The starting design was a helical minibinder of 65 residues, and modelling could not settle on how it sat against its target, a DUF1488 family protein from an Alphaproteobacteria bacterium. Every structure and binding outcome described here came from computation rather than experiment.

Target sequence: MPLIATSRPPTPVSLGVGCWMAVRGTRPAEFIWVVATREALEQLDASELPDKHSAVFKQYRTKIENAASAKFDSEGLDPEDGRYDGRPVLMVRSDDLTHTVNP

Starting binder sequence: PSLEELKKFVLIILRRLIREVGADNPDVKELIEYYEAFEDSDDEEVWEDFAEWVTEVYRRYIARQ

Folding the sequences together gives this model.
């Protein structure tokens, strides 16, 4: 997998819940801010409450991170997604979680 | 080496780098950041890469060979 998980806890943000991942094999580590959108989290768990989004992220963290890594491999980074703390952003949207093999 | 052996190796060298070179050294700071990011990882490739990197820094500042 081109992105690797970090030990850092997920953090709520305005667009959803974010976590740090890193690009495999980089020295120093190239960190990427991975954000699961509110809509993606609601797709994973039909709970409508925003304060549950961090819990949903934690429950589905592996699935979200795997989707992020697959998206990075197939599409790379989108400069339109901006930066967080000086690092690139990768958005994991609802479509990225229902992705089976790049339909 | 096993994942546990890689972790032990990395920690021994990193602690020595912190003690002898200092945590404010830029290369040591990057190693500390990497450790803090991946300390709970079970990914063997992560620890193999970390072991190679910490060895390179050790050679640069301590062994100088």
């Amino acid at each position: 997998m081109p992105l690797i998980a970090t030990s850092r806890p997920p953090t709520p943000v305005s667009l959803g819940v974010g976590c740090w991942m890193a690009v495999r094999g980089t020295r120093p580590a190239e960190f990427i801010w991975v954000v699961a959108t509110r809509e993606a989290l609601e797709q994973l768990d039909a709970s409508e409450l925003p304060d549950k989004h961090s819990a949903v992220f934690k429950q589905y963290r592996t699935k979200i991170e795997n989707a992020a890594s697959a998206k990075f491999d197939s599409e790379g980074l989108d400069p339109e997604d901006g930066r967080y703390d000086g690092r690139p952003v990768l958005m994991v949207r609802s479509d990225d979680l229902t992705h089976t093999v790049n339909p | 080496p096993s994942l546990e052996e890689l972790k032990k190796f990395v920690l021994i060298i990193l602690r020595r780098l912190i003690r002898e070179v200092g945590a404010d050294n830029p290369d040591v700071k990057e190693l500390i950041e990497y450790y803090e990011a991946f300390e709970d990882s079970d990914d063997e490739e992560v620890w193999e890469d970390f072991a190679e990197w910490v060895t390179e820094v050790y050679r640069r500042y301590i062994a100088r060979q």

Each mutant was built on the running best, initially the starting design, and compared with it. Changes always refer to the binder.

The first mutant carried Asp40Asn, which removed a negative charge from the loop between the binder's second and third helices. With no reliable pose, Asp40 had no known partner. All told, the variant was predicted to bind the target no differently. Its placement remained uncertain, and the starting design stayed the running best.

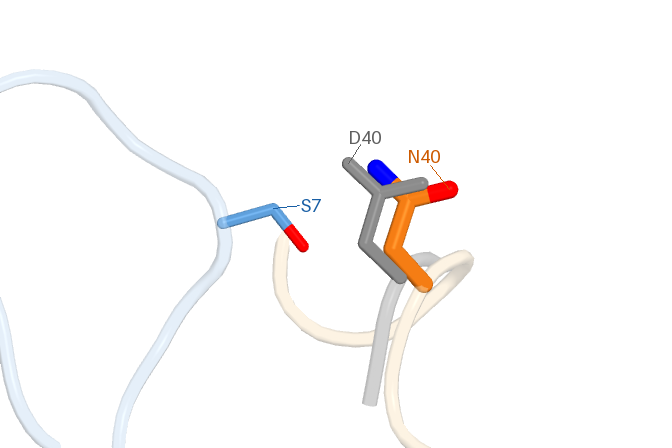
Asp40Asn is shown with the target's Ser7, with the old side chain in gray, the new one in orange and target residues in blue. Throughout, dashed lines are the polar contacts of just the one model drawn; some don't hold up in repeat predictions, and the text doesn't count them.

Glu33Lys reversed a charge on the second helix, at another position with no assignable contacts. Compared with the running best, it was predicted to leave affinity about the same, and it was not kept. This mutant also lacked a dependable pose, so the tie said little about what the position needed.

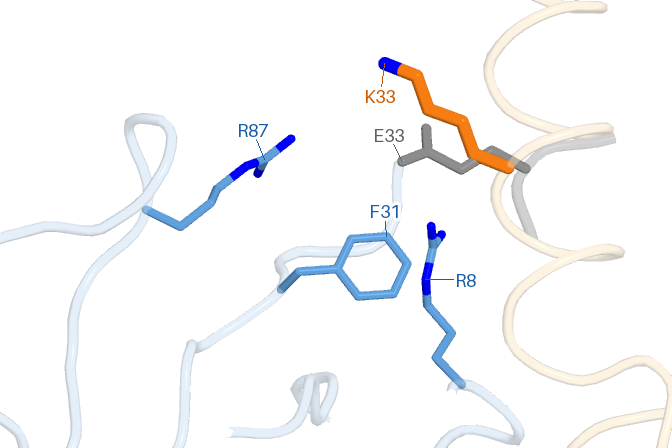
Glu33Lys is shown with the target's Arg8, Phe31 and Arg87.

The next mutant combined Glu39Val in the loop with Trp53Tyr on the third helix, neither original residue having a defined partner. The predicted complex was far tighter than with the running best, and both changes were carried forward. A credible pose now appeared, in which the backbone of Val39 hydrogen-bonded to the target's Ser7 and Tyr53 lay against the target's Arg27 and Pro28. Losing a charge may have helped the loop settle, or the smaller ring may have fitted better, but the two contributions could not be separated.

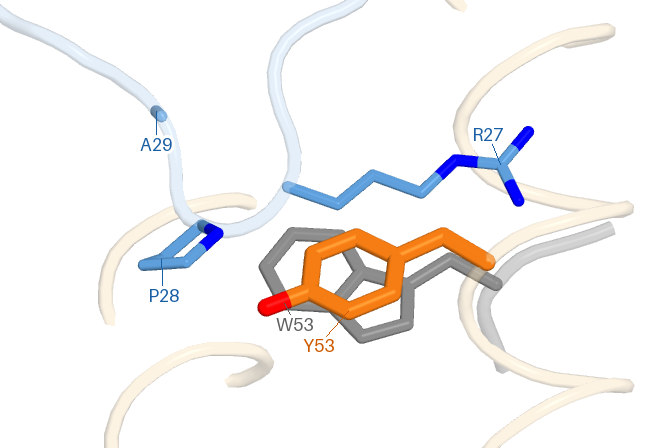
Trp53Tyr is shown with the target's Arg27, Pro28 and Ala29.

Glu30His replaced a second-helix glutamate that rested on the target's Pro28. Predicted binding went up, and this mutant became the running best. His30 touched the same proline, while elsewhere the binder's Asp49 gained a salt bridge with the target's Arg27. A largely neutral ring plausibly suited the nonpolar proline better than a carboxylate did, and a small shift in the pose may have allowed the new charge pair.

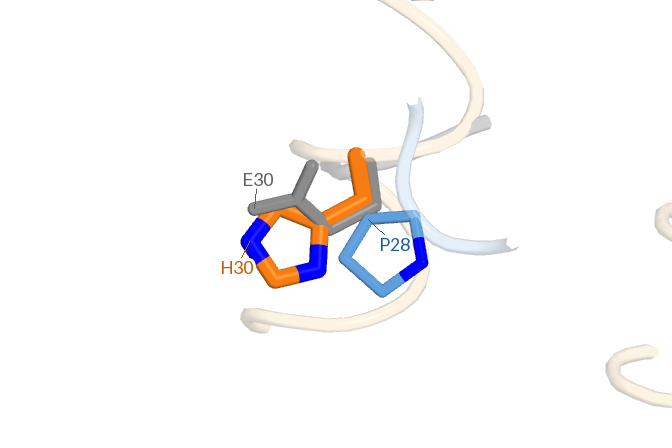
Glu30His is shown with the target's Pro28.

Glu52Arg altered a third-helix residue that formed a salt bridge with the target's Arg27. As a variant of the running best, it was a far weaker binder in the prediction and was dropped. Arg52 sat close to Arg27, putting two positive charges where opposite ones had been. Trading attraction for repulsion was the likely cause.

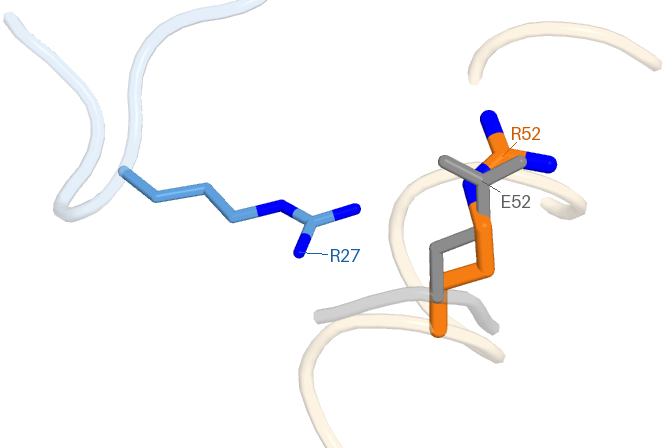
Glu52Arg is shown with the target's Arg27.

Glu33Asp on the second helix came together with Val46Leu on the third. Glu33 lay against the target's Phe31 and formed a salt bridge with its Arg87, while Val46 touched the target's Ile4. All told, the variant was expected to bind far more weakly, and it was discarded. It could no longer be placed reliably. Both changes preserved chemical character but altered reach: aspartate may have been too short for Arg87, or leucine too large beside Ile4.

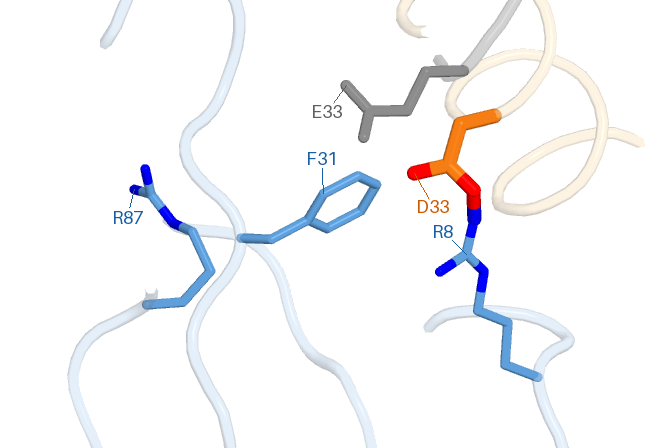
Glu33Asp is shown with the target's Arg8, Phe31 and Arg87.

Another mutant paired Tyr34Leu on the second helix with Asp43Tyr in the loop. Tyr34 covered the target's Ala29, and Asp43 made a salt bridge with the target's Arg24. Compared with the running best, the pair was predicted to reduce affinity sharply and was not kept. No trustworthy pose remained. Giving up a broad aromatic surface, a charge pair or both could have been responsible.

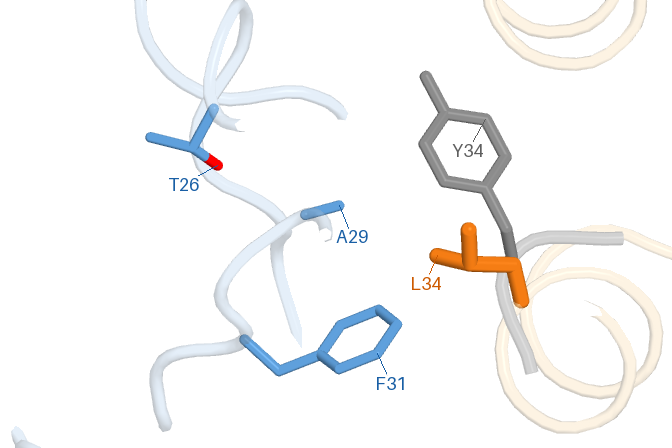
Tyr34Leu is shown with the target's Thr26, Ala29 and Phe31.

Glu36Asp shortened a second-helix residue that only grazed the target's Ser7, and the accompanying Tyr53Phe removed the hydroxyl from the ring lying on the target's Arg27. The modelled complex was likely far looser than with the running best, which stayed in place. The mutant had no settled position on the target. The earlier contacts did not explain so large a loss, although aspartate is generally less favorable in a helix than glutamate.

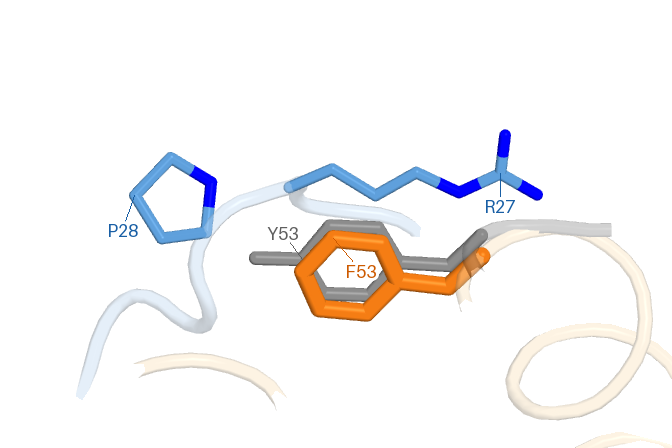
Tyr53Phe is shown with the target's Arg27 and Pro28.

Glu52Tyr and Glu56Leu together replaced two glutamates one turn apart on the third helix, each of which formed a salt bridge with the target's Arg27. Computed binding went down steeply, and the pair was set aside. The pose became uncertain. Neither new side chain could offset the arginine's charge, which suggested that this part of the target wanted acidic partners more than additional nonpolar surface.

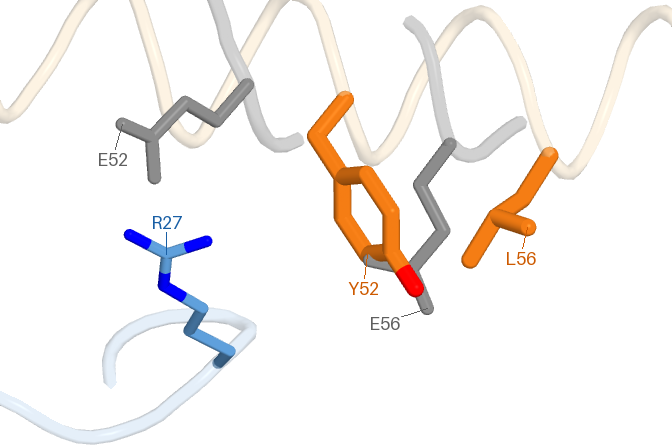
Glu52Tyr and Glu56Leu are shown with the target's Arg27.

Glu33Trp and Phe38Ile both fell on the second helix. Glu33 contacted the target's Phe31 and Arg87, and Phe38 spread over the target's Ile4, Ala5, Thr6 and Ala22. This variant of the running best was predicted to be a far weaker binder and was rejected. Modelling found no dependable arrangement for it. Tryptophan could not form the salt bridge with Arg87, and the smaller, branched isoleucine probably could not cover the patch as a flat ring did, so either change might have done the damage.

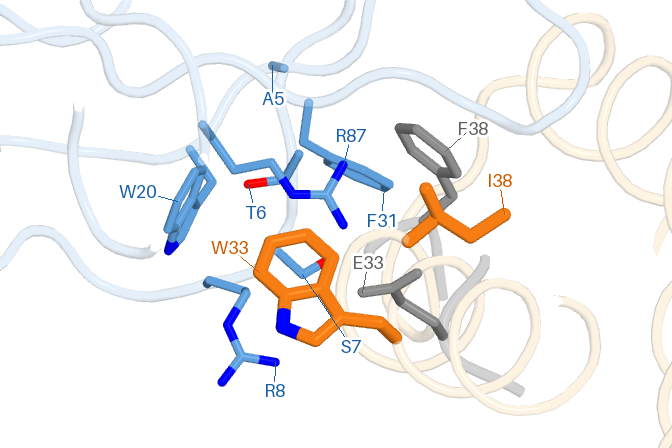
Glu33Trp and Phe38Ile are shown with the target's Ala5, Thr6, Ser7, Arg8, Trp20, Phe31 and Arg87.

Glu33Lys and Glu52Arg were then combined, reversing the charges that paired with the target's Arg87 and Arg27, respectively. All told, the variant bound far more weakly in the prediction and was not carried forward. It had no reliable pose, plausibly because positive side chains would now face both arginines. Since Glu52Arg had already been very costly alone, this mutant could not show how much Glu33Lys added.

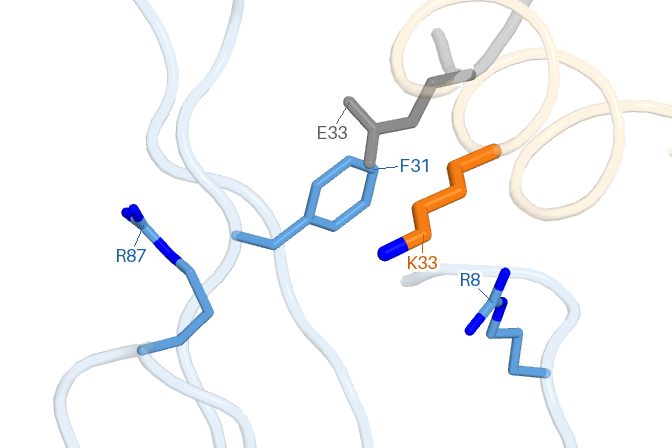
Glu33Lys is shown with the target's Arg8, Phe31 and Arg87.

Asp40Ser was tried alongside Tyr53Phe. In the loop, Asp40 leaned on the target's Ser7 and shared a backbone hydrogen bond with it, while Tyr53 lay on the target's Arg27. Compared with the running best, the pair was expected to lower affinity greatly, and it was dropped. The binder's placement was again unresolved. Both mutants containing Tyr53Phe had fared badly, hinting that the hydroxyl mattered, but Tyr53 had no identified hydrogen bond and each mutant included a second change.

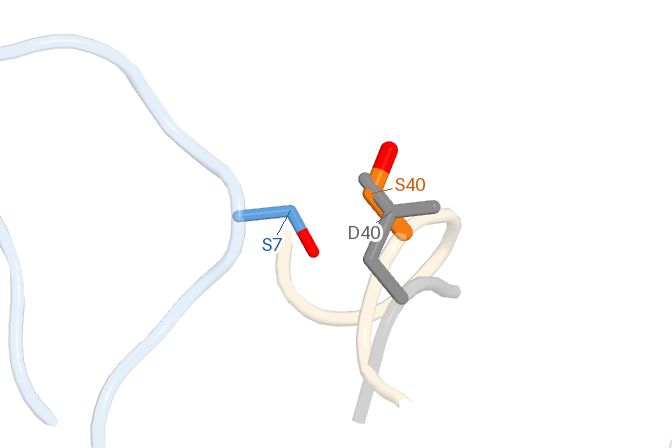
Asp40Ser is shown with the target's Ser7.

Phe38Tyr added a hydroxyl to the ring that touched the target's Ile4, Ala5, Thr6 and Ala22. The predicted complex was looser than with the running best, so phenylalanine stayed. Tyr38 retained only the contact with Ile4. The hydroxyl probably found too little room or no suitable partner on this mostly nonpolar patch, displacing the ring.

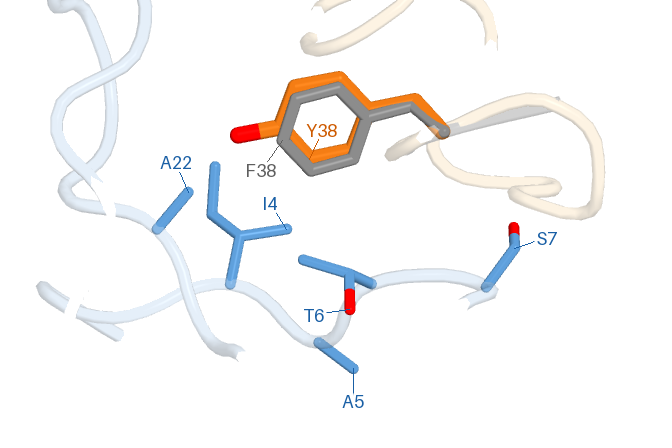
Phe38Tyr is shown with the target's Ile4, Ala5, Thr6, Ser7 and Ala22.

Asp40Asn in the loop was paired with Glu45Trp on the third helix. Asp40 touched and hydrogen-bonded to the target's Ser7, and Glu45 formed a salt bridge with the target's Arg24. Predicted binding went up greatly, and both changes entered the running best. Asn40 kept the backbone hydrogen bond with Ser7 but not the packing, and Trp45 lay against Arg24. The binder's Asp49 gained a backbone hydrogen bond with the target's Arg27, while the binder's Asp43 lost its salt bridge with Arg24.

An indole can offer arginine both a broad surface and a cation-pi attraction, which may have outweighed the two lost salt bridges. The credit still belonged to the pair, because Asp40Asn had been tested alone only in a design without a dependable pose.

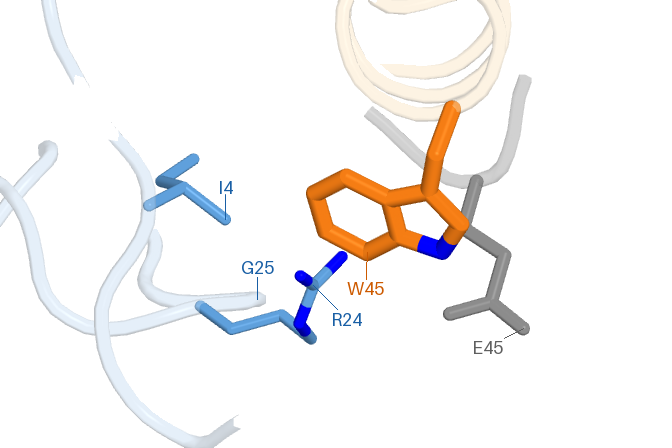
Glu45Trp is shown with the target's Ile4, Arg24 and Gly25.

Ala37Lys lengthened a small second-helix residue that nestled against the target's Thr6 and Phe31 and hydrogen-bonded through its backbone to the target's Ser7. As a variant of the running best, it was predicted to be a far weaker binder and was not kept. No convincing pose survived. Alanine had apparently let the two backbones approach closely, leaving little space for a long, charged side chain.

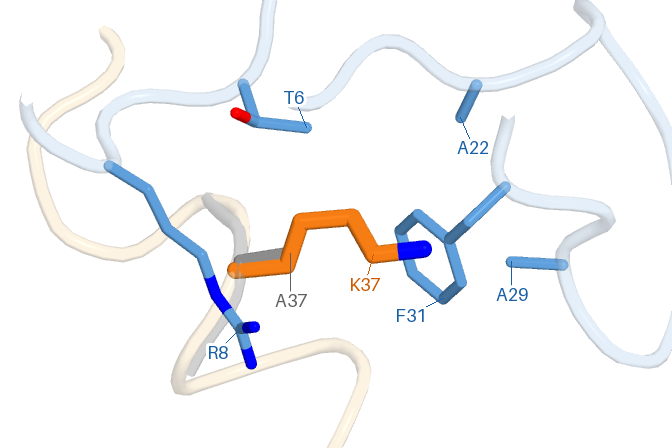
Ala37Lys, laid onto the earlier design's pose, is shown with the target's Thr6, Arg8, Ala22, Ala29 and Phe31.

Glu33Trp was also tried with Asn40Met. Glu33 lay on the target's Phe31 and paired with its Arg87, while Asn40 held a backbone hydrogen bond with the target's Ser7. All told, the variant was predicted to bind far more weakly, and it was discarded. Trp33 touched the target's Arg8, Trp20 and Phe31 but made no salt bridge, and Met40 merely brushed Ser7.

The rest of the interface shifted too. The binder's Tyr34 and Phe38 gained contact with the target's Phe31, and Ala37 with its Arg8. Meanwhile His30 left the target's Pro28, Phe38 left its Ile4, and Val39 lost the hydrogen bond to its Ser7. The new packing apparently did not make up for the anchors that were lost.

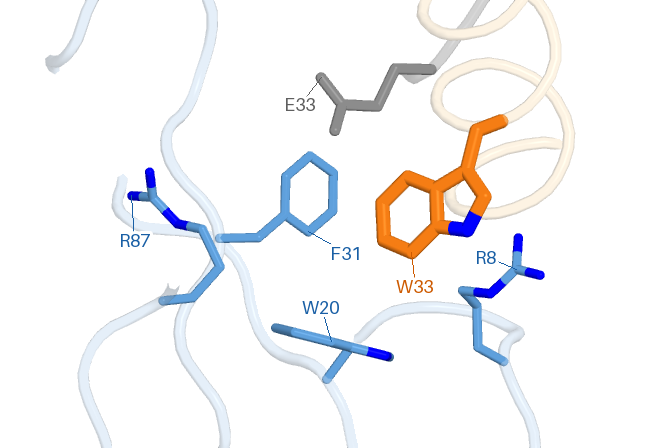
Glu33Trp is shown with the target's Arg8, Trp20, Phe31 and Arg87.

The best design overall carried Glu30His, Glu39Val, Asp40Asn, Glu45Trp and Trp53Tyr. It had a confidently modelled interface and was predicted to bind far better than the starting design.

Final binder sequence: PSLEELKKFVLIILRRLIREVGADNPDVKHLIEYYEAFVNSDDEWVWEDFAEYVTEVYRRYIARQ

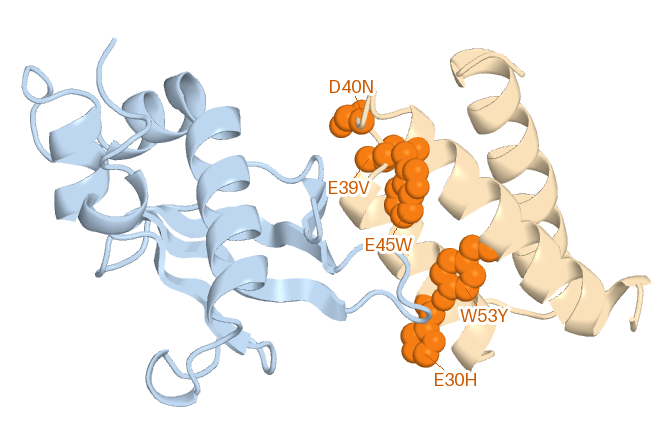
The whole final complex is shown with the target in pale blue, the binder in pale orange and the side chains that differ from the start as orange spheres.

Against this target, the predictions favored a close fit along the stretch from Ile4 to Ser7. That meant a small residue at binder position 37, an unsubstituted phenyl ring at 38 against the target's Ile4, Thr6 and Ala22, and backbone hydrogen bonds to its Ser7 from Ala37, Val39 and Asn40. Nearby, the rings of the binder's His30 and Tyr34 covered the target's Pro28 and Ala29.

The favored design also met three target arginines in different ways. Arg27 had acidic partners in Asp49 and Glu56, with Tyr53 alongside; Glu52 had paired with it in earlier models and was retained. Arg87 paired with Glu33, whereas Arg24 was met by the aromatic face of Trp45.

The clearest things to avoid, each predicted to weaken binding on its own, were a positive charge at binder position 52, a long, charged side chain at 37 and a hydroxyl on the ring at 38. On the less direct evidence of paired changes, the predictions also favored keeping Glu33, Tyr53 and the acids around the target's Arg27.